# Reading a Designed Interface on a MaoC Dehydratase

The most distinctive residue at this site is a tryptophan: a broad aromatic side chain on a target strand, with a glutamate on either side. Any binder here has to deal with a greasy surface set among negative charges. The target is a MaoC domain protein dehydratase from Planctomycetia, and the binder is a 64-residue minibinder. Every structure and outcome below was computed by a prediction model; none has been tested at the bench.

Target: MGRKRMVATLGYEELEPGDEWESPGRTITEADVVQFAGVSGDFNPLHLDHDFARAGAFGRPVAHGLLGLAVASGLAAHAPKVATQAFLAIESWRFVKPIPFGQTVRLLNRVQEVQPQARGRRARVVWSRRLVGPDGELFQEGMVATLVASCASLTASGSEGRDSDKS

Starting binder: MKIFMKGVYLEVKDGKVTIRVKDGKELTGDYEDSDAVFDALNVSEKEKEFYGNLLLDRYEYENQ

The two are predicted to dock like this:
Amino acid sequence: MGRKRMVATLGYEELEPGDEWESPGRTITEADVVQFAGVSGDFNPLHLDHDFARAGAFGRPVAHGLLGLAVASGLAAHAPKVATQAFLAIESWRFVKPIPFGQTVRLLNRVQEVQPQARGRRARVVWSRRLVGPDGELFQEGMVATLVASCASLTASGSEGRDSDKS
Amino acid sequence: MKIFMKGVYLEVKDGKVTIRVKDGKELTGDYEDSDAVFDALNVSEKEKEFYGNLLLDRYEYENQ
């Protein structure tokens, strides 16, 4: 058989500074905004009162800034798929432009830095992230840090029974 | 889909795969025949397996 795995989960050793992935697209909808308001408790009329928002600076209702950050975090799940052990920090984040309802966004996720820890069993990875529209229009950007397991930890934790030299 | 990893660029668009290797050589072919594109670029079998798995993972995610 030509392939040993259907989905590649990366350990930190597979990541190099400058590596970059484009996520799938996600359209941010009014339903997302209503759910986020409920979870966060942020019922600001900029997001929920269409008459108020239409009269405001943006002329239309817009998503919560933090919803955009949350969506960016979710889009990172397959851009790339890595062995994330923890979300450590938001080093910086900028809300460059409000996201209107119906806007499709994608994440550009770039490795900024890889810092091995615990004698190489895991690494602190700093990601440079940009949330963009279909034409490259920038909505949000920043740096986040995650803890990523080593390739060896992935092998040790569960890959019993399939020897790599089974020819 | 666009991936840049370890000096290799991969793009999948409209059923085509474009691969650019470290020396800058770039070829485009049918996504379904991506192994032939890797072979024409003289990508090692180990690299072909690695990048092939990345393409397969993304294809399955986007076509679920």
């Amino acid at each position: 058989m030509g392939r040993k795995r259907m989905v590649a989960t990366l350990g930190y050793e597979e990541l190099e500074p400058g590596d970059e992935w484009e996520s799938p697209g996600r359209t941010i909808t009014e339903a997302d905004v209503v759910q986020f308001a409920g979870v966060s408790g942020d019922f600001n009329p900029l997001h929920l009162d269409h008459d108020f928002a239409r009269a405001g600076a943006f002329g239309r209702p817009v998503a919560h800034g933090l919803l955009g950050l949350a969506v960016a975090s979710g889009l990172a799940a397959h851009a790339p798929k890595v062995a994330t052990q923890a979300f450590l920090a938001i080093e910086s984040w900028r809300f460059v432009k409000p996201i209107p309802f119906g806007q499709t966004v994608r994440l550009l996720n770039r490795v900024q830095e890889v810092q091995p820890q615990a004698r190489g069993r895991r690494a602190r990875v700093v990601w440079s992230r940009r949330l963009v529209g279909p034409d490259g229009e920038l909505f949000q950007e920043g740096m986040v840090a995650t803890l990523v397991a080593s390739c060896a930890s992935l092998t040790a934790s569960g890959s019993e029974g399939r020897d790599s030299d089974k020819s | 889909m666009k991936i840049f990893m370890k000096g290799v660029y991969l793009e999948v668009k409209d059923g085509k795969v474009t691969i650019r290797v470290k020396d800058g050589k770039e070829l485009t072919g049918d996504y379904e025949d991506s192994d032939a594109v890797f072979d024409a670029l003289n990508v090692s079998e180990k690299e072909k397996e690695f990048y092939g798995n990345l393409l397969l993972d993304r294809y399955e995610y986007e076509n679920q």

In the starting model, the binder's first strand ran alongside target residues Asp19 to Glu22. Binder Lys2 and Phe4 paired with Glu22 and Glu20 through their backbones, while Ile3 and Met5 packed against Trp21. The binder's second helix lay across target residues that included Val7, Leu10, Pro24 and His78. Each mutant below was built on the current lead and replaced it only if it was predicted to be better.

## Glu62Tyr

When Glu62Tyr was modeled, the complex with the target was predicted to be destabilized. Glu62, on the binder's second helix, had made only slight contact with the target's Pro24. The mutant's placement was too uncertain for its new contacts to be read. An aromatic ring might have been expected to suit a proline, so the contacts do not explain the loss.

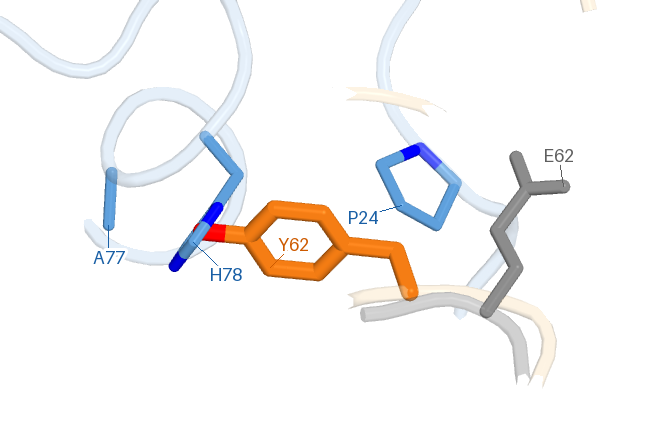
Glu62Tyr laid onto the earlier pose, with the old side chain in gray, the new one in orange and target residues Pro24, Ala77 and His78 in blue. These views use one predicted model apiece and draw its polar contacts as dashes; the text goes by what most predictions agree on, which may be fewer bonds.

## Arg58Ile/Glu62Phe

Affinity annotation (Arg58Ile/Glu62Phe): predicted decline from the current lead. Binder Arg58 had hydrogen-bonded to the backbone of target Glu22 and Ser23 and packed on Ser23 and Pro24, though it also sat near a like charge, Arg106. Isoleucine cannot make those side-chain hydrogen bonds, which may have contributed. The model gave no reliable new placement, and the two substitutions were not separated.

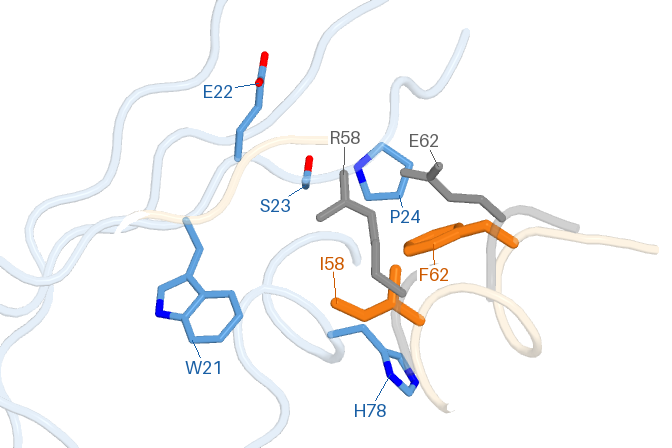
Arg58Ile/Glu62Phe near target residues Trp21, Glu22, Ser23, Pro24 and His78.

## Met5Arg/Tyr61Ala

Met5Arg/Tyr61Ala appears to impair predicted binding to the target. Met5, on the binder's strand, had packed on Leu10, Glu14, Asp19 and Trp21; Tyr61, on the helix, had covered Pro24 and His78. Alanine is much smaller than tyrosine, so lost packing is a plausible factor. With the mutant's interface unresolved, arginine's effect beside the acidic residues could not be judged.

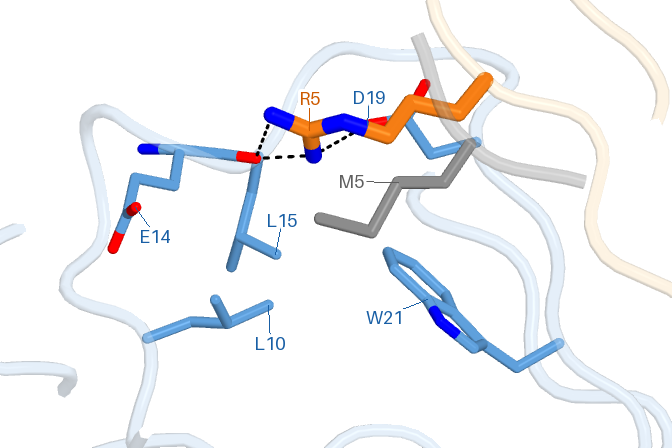
Met5Arg near target residues Leu10, Glu14, Leu15, Asp19 and Trp21.

## Ile3Asn/Gly52Met

Owing to Ile3Asn/Gly52Met, the complex was predicted to weaken by a large margin. Ile3 had packed directly on target Trp21, whereas Gly52, on the second helix, had no steady contact. Asparagine is polar and probably a poorer partner for the tryptophan. The methionine may also have mattered, and no dependable pose was available to tell.

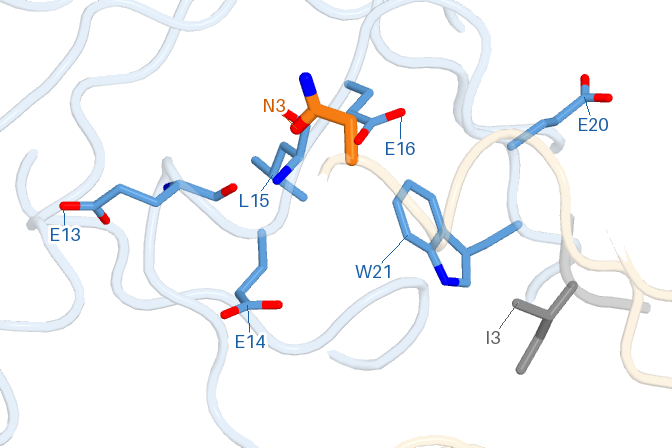
Ile3Asn laid onto the earlier pose, near target residues Glu13, Glu14, Leu15, Glu16, Glu20 and Trp21.

## Phe4Pro/Asp57His

Our calculations indicated that Phe4Pro/Asp57His strongly disfavored complex formation with the target. Phe4 had paired with target Glu20, backbone to backbone, while helix residue Asp57 had packed on Val7 and hydrogen-bonded to His78. Proline lacks the backbone N–H of other residues, so it may have upset the strand pairing. The predicted arrangement was too unsure to confirm this or to weigh the histidine separately.

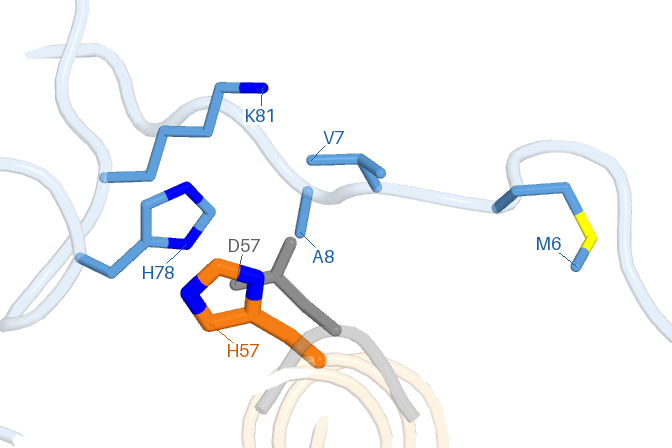
Asp57His laid onto the earlier pose, near target residues Met6, Val7, Ala8, His78 and Lys81.

## Phe4Glu/Leu54Arg

When Phe4Glu/Leu54Arg was modeled, the complex with the target was predicted to be greatly destabilized. The substitution at position 4 put a negative charge where the binder strand pairs with target Glu20, so repulsion is a reasonable suspicion. Leu54, on the helix, had touched Leu10 only lightly. Neither change was tested alone, and the mutant's contacts stayed undefined.

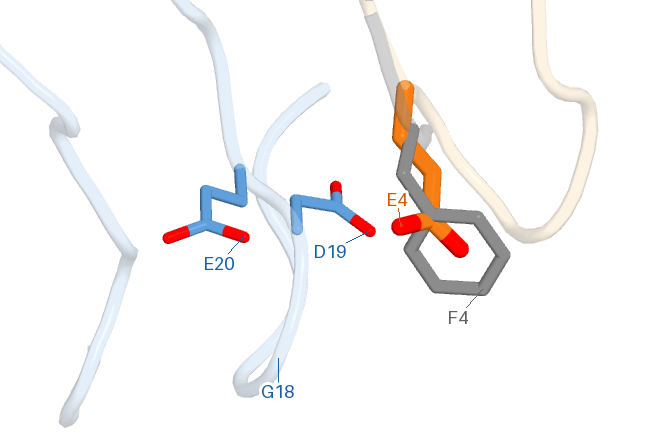
Phe4Glu laid onto the earlier pose, near target residues Gly18, Asp19 and Glu20.

## Ile3Tyr/Asn53Gly

Affinity annotation (Ile3Tyr/Asn53Gly): large predicted decline from the current lead. Ile3 was again the residue resting on target Trp21, and Asn53 had only a faint contact with Ala8. Tyrosine is aromatic and could in principle have packed on tryptophan, but its bulk may not have fitted here. Glycine, which tends to loosen helices, is an equally plausible culprit.

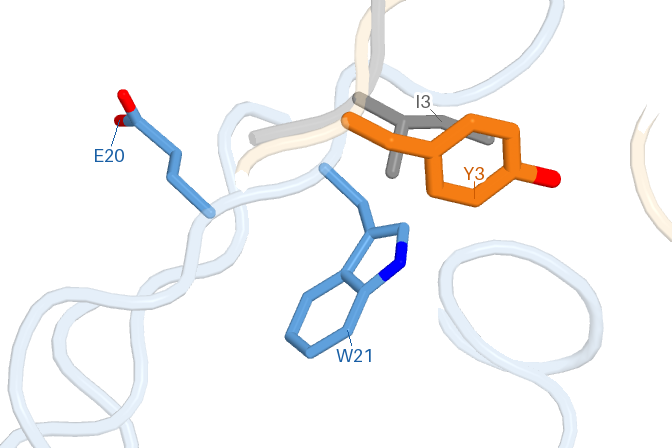
Ile3Tyr laid onto the earlier pose, near target residues Glu20 and Trp21.

## Phe4Lys/Arg58Ala

Phe4Lys/Arg58Ala appears to improve predicted binding to the target, and this mutant became the current lead. Lys4 kept the backbone pairing with target Glu20 and added a salt bridge to it, a sensible match of opposite charges. Ala58 gave up arginine's hydrogen bonds but also its closeness to Arg106. Elsewhere, Met1 gained packing on Pro24 and Ala79, Lys2 gained a salt bridge with Glu22, and Met5 lost Leu10 and Glu14. The gain belongs to the pair, not to either substitution alone.

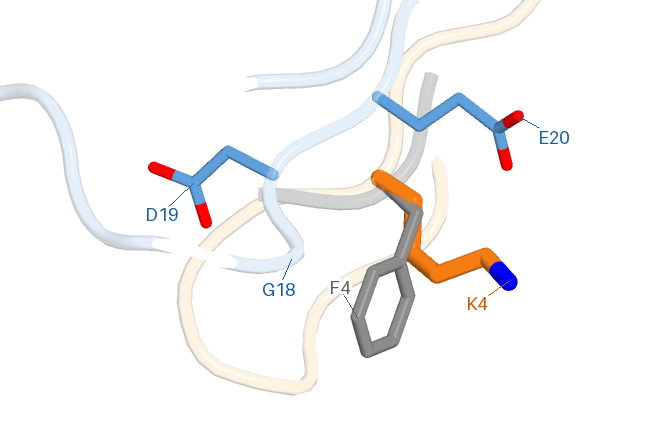
Phe4Lys near target residues Gly18, Asp19 and Glu20.

## Ile3Val/Phe50Tyr

Owing to Ile3Val/Phe50Tyr, the complex was predicted to weaken sharply. Ile3 packed on target Trp21, and Phe50, on the second helix, packed on Leu10 and Glu14. Both replacements are conservative: valine is slightly smaller, and tyrosine adds a hydroxyl. The contacts do not account for so large a drop, and the mutant's own interface could not be trusted.

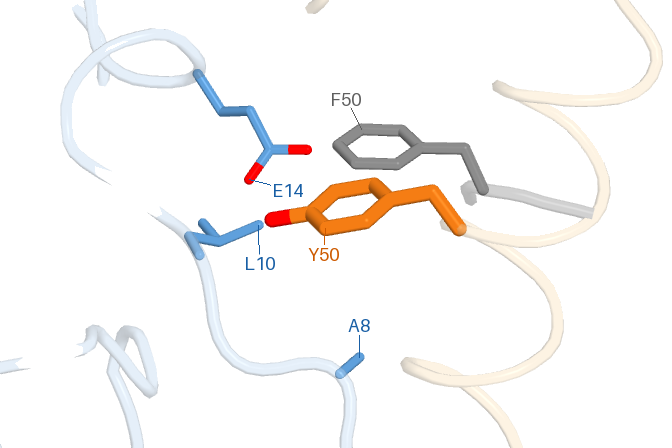
Phe50Tyr laid onto the earlier pose, near target residues Ala8, Leu10 and Glu14.

## Met5Tyr/Tyr61Glu

Our calculations indicated that Met5Tyr/Tyr61Glu strongly disfavored complex formation with the target. In the current lead, Met5 packed on Asp19 and Trp21, and Tyr61 on Pro24 and His78. Placing a charged glutamate against proline likely sacrificed nonpolar packing. The tyrosine at position 5 may have added to the problem, but no clear pose emerged to show how.

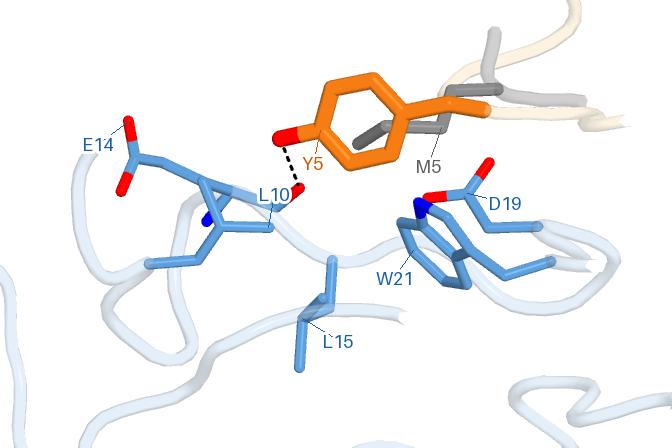
Met5Tyr near target residues Leu10, Glu14, Leu15, Asp19 and Trp21.

## Met5Thr

When Met5Thr was modeled, the complex with the target was predicted to be essentially unaffected, so the current lead stayed in place. Threonine gave up methionine's packing on Trp21 but hydrogen-bonded to Asp19 and still packed against it. Binder Leu56 and Asp57 gained contacts with Val7, and Asp57 one with Lys81, while Glu60 lost its salt bridge with Arg5. These gains and losses may have roughly balanced.

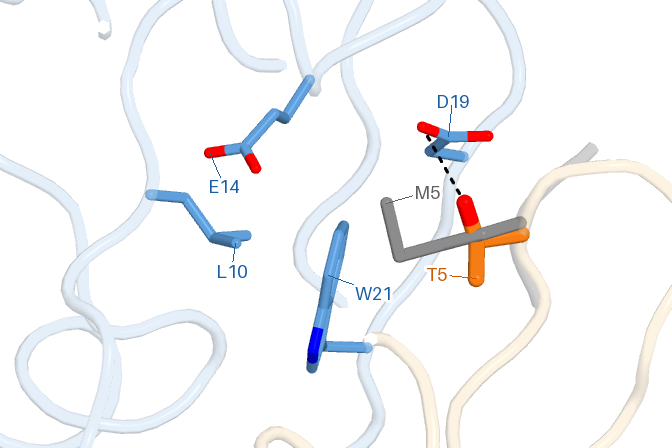
Met5Thr near target residues Leu10, Glu14, Asp19 and Trp21.

## Glu60Tyr/Glu62Asp

Affinity annotation (Glu60Tyr/Glu62Asp): predicted decline from the current lead. On the second helix, Glu60 had formed a salt bridge with target Arg5, and Glu62 had packed on Pro24. Neither replacement held a steady contact. Tyrosine carries no negative charge to offer the arginine, and aspartate is shorter than glutamate, so either change could have contributed.

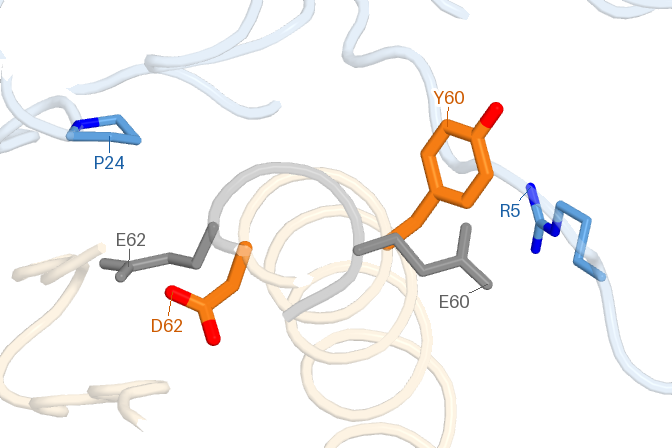
Glu60Tyr/Glu62Asp near target residues Arg5 and Pro24.

## Lys6Glu/Tyr31Phe

Lys6Glu/Tyr31Phe appears to have no effect on predicted binding to the target. That is surprising, because Lys6 had a salt bridge with target Glu16 and a side-chain hydrogen bond to the backbone of Glu14. Glu6 kept only a trace of contact with Asp19, and Tyr31 had no steady contact before or after. The whole pose shifted, and the listed contacts do not explain why the prediction held up.

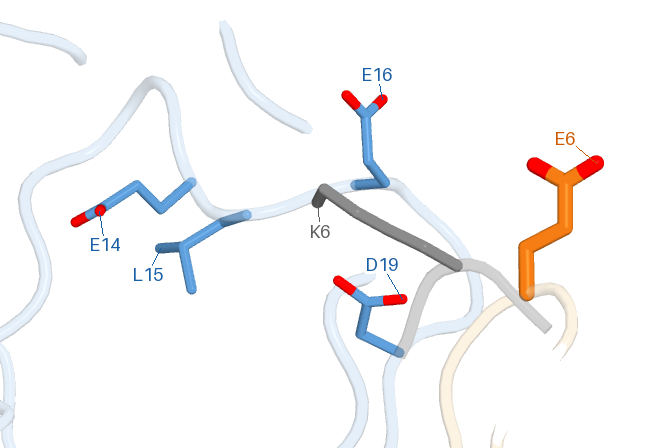
Lys6Glu near target residues Glu14, Leu15, Glu16 and Asp19.

## Lys2Glu/Asp57Glu

Owing to Lys2Glu/Asp57Glu, the complex was predicted to weaken by a wide margin. Lys2 had formed a salt bridge with target Glu22 alongside its backbone pairing; glutamate would swap that attraction for like charge. Asp57 had only light contacts with Val7, Ala8 and Lys81. Repulsion at position 2 is a fair inference, though the final arrangement was uncertain and the substitutions came together.

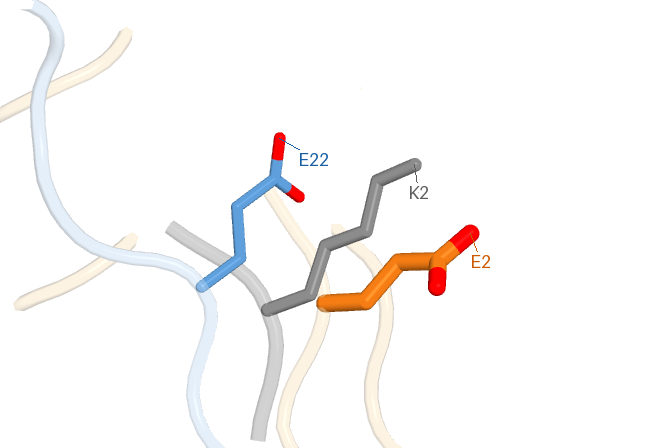
Lys2Glu near target residue Glu22.

## Lys4Asn/Gly52Asn

Our calculations indicated that Lys4Asn/Gly52Asn disfavored complex formation with the target. Asn4 kept the backbone pairing with Glu20 but, being uncharged, lost the salt bridge. Position 52 had no steady contact either way. Asp57 gained packing on Val7, while Glu60 lost its link to Arg5. The missing charge pair may explain part of the decline, but Gly52Asn cannot be excluded.

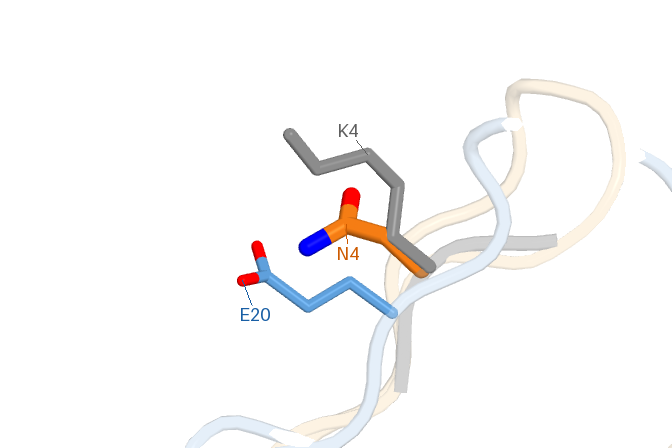
Lys4Asn near target residue Glu20.

## Lys2Trp/Asp57Ser

When Lys2Trp/Asp57Ser was modeled, the complex with the target was predicted to be stabilized, and the mutant became the current lead. Trp2 lost lysine's salt bridge but packed across Glu20, Trp21 and Glu22, with its backbone still bonded to Glu22. Its broad aromatic surface probably suited target Trp21. Ser57 now packed on Ala79. The pose also shifted: Met5 regained Leu10, and binder Tyr31 and Ser34 hydrogen-bonded to Arg5 as Glu60 let it go. Credit has to be shared.

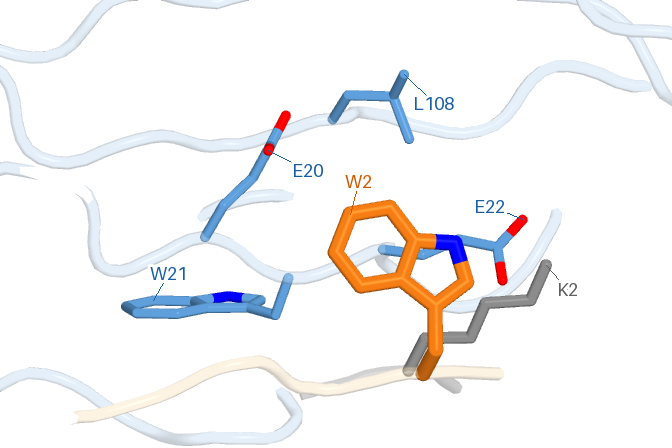
Lys2Trp near target residues Glu20, Trp21, Glu22 and Leu108.

## Lys6Arg/Leu56Gln

Affinity annotation (Lys6Arg/Leu56Gln): predicted decline from the current lead. Arg6 kept its packing on Glu14 and Glu16 and its backbone bond to Asp19. Leu56, on the helix, had packed on Arg5, Met6 and Val7; Gln56 replaced that with a side-chain hydrogen bond to the backbone of Arg5. Lost nonpolar packing is the more visible change, though not an isolated one. Hydrogen bonds from Tyr31, Ser34 and Asn53 also disappeared.

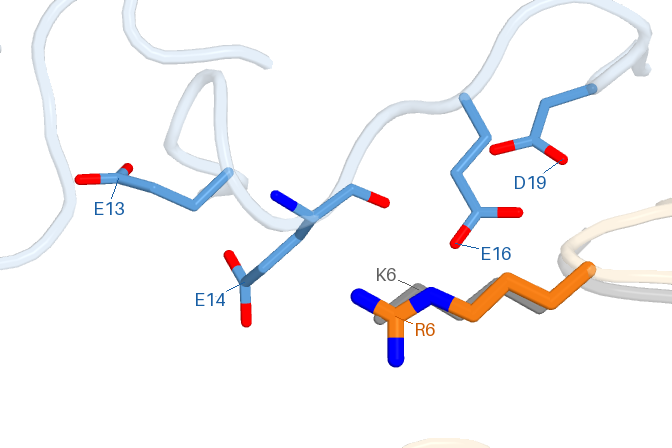
Lys6Arg near target residues Glu13, Glu14, Glu16 and Asp19.

## Met1Tyr/Glu45Ser

Met1Tyr/Glu45Ser appears to impair predicted binding to the target. Tyr1 stayed engaged, packing on Glu22, Ser23 and Ala79 and hydrogen-bonding to the backbone of Ala79, but it lost Met1's contact with Pro24. On the second helix, Glu45 had formed a salt bridge with target Arg3, which uncharged serine could not keep. That loss is a likely contributor.

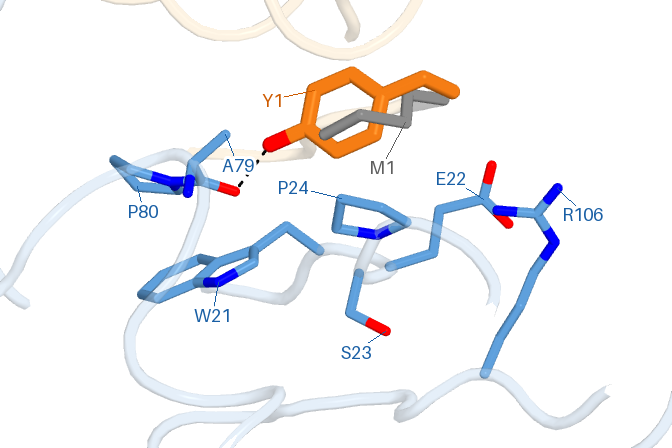
Met1Tyr near target residues Trp21, Glu22, Ser23, Pro24, Ala79, Pro80 and Arg106.

## Tyr61Ile

Owing to Tyr61Ile, the complex was predicted to strengthen, and the mutant became the current lead. Ile61 kept tyrosine's packing on Pro24 and Ala79 but gave up His78, and Met1 lost its contacts with Pro24 and Ala79. The gain therefore came despite fewer contacts. A compact, fully nonpolar side chain may simply suit this patch better. As a lone substitution, it can take the credit for the predicted gain.

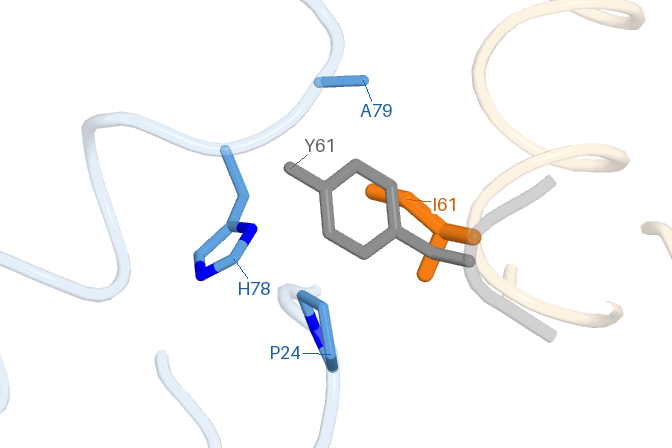
Tyr61Ile near target residues Pro24, His78 and Ala79.

## The final design

The last lead was the overall best, predicted to be far better than the start, with a confidently modeled interface. It carried Lys2Trp, Phe4Lys, Asp57Ser, Arg58Ala and Tyr61Ile.

Final binder: MWIKMKGVYLEVKDGKVTIRVKDGKELTGDYEDSDAVFDALNVSEKEKEFYGNLLLSAYEIENQ

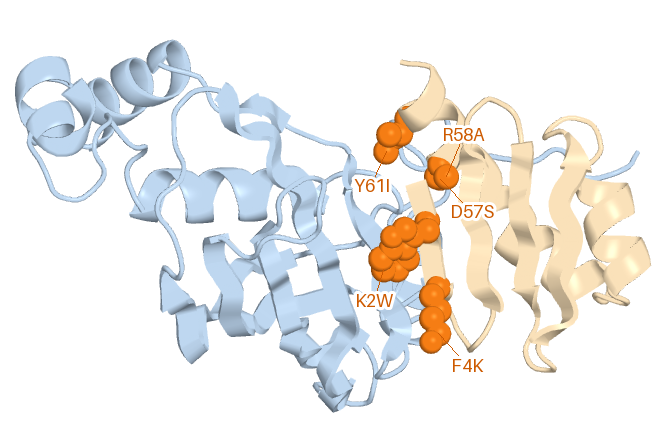
The whole final complex, with the target in pale blue, the binder in pale orange and the side chains that differ from the start as orange spheres.

## What this target wants from a binder

The predictions favor a binder strand paired with target residues Asp19 to Glu22. Position 2 did best with a broad aromatic beside Trp21, and the acidic version fared badly. Position 3 favored isoleucine: asparagine, tyrosine and valine all came with large losses, though always alongside a second substitution. Position 4 favored lysine near Glu20 over proline, glutamate or asparagine, again only in pairs; its salt bridge was absent from the final model, where the backbone pairing remained. Position 5 tolerated threonine as well as methionine.

On the second helix, the predictions favor nonpolar side chains: Phe50 against Leu10 and Glu14, Leu56 against Arg5, Met6 and Val7, and Ile61 against Pro24 and Ala79. Small residues at 57 and 58 appeared only in improved pairs. Glu62 is best left alone, since every replacement came with a decline that its slight contacts do not explain.

Charge needs matching by region. Target Arg3 and Arg5 suit acidic partners, such as Glu49 and Asp35 in the final model. The glutamates around Trp21 make acidic residues at positions 2 and 4 a poor bet. Position 6 is a caution against applying that rule everywhere: Lys6 contacts Glu14 and Glu16, yet its swap to glutamate, paired with Tyr31Phe, left the prediction unchanged.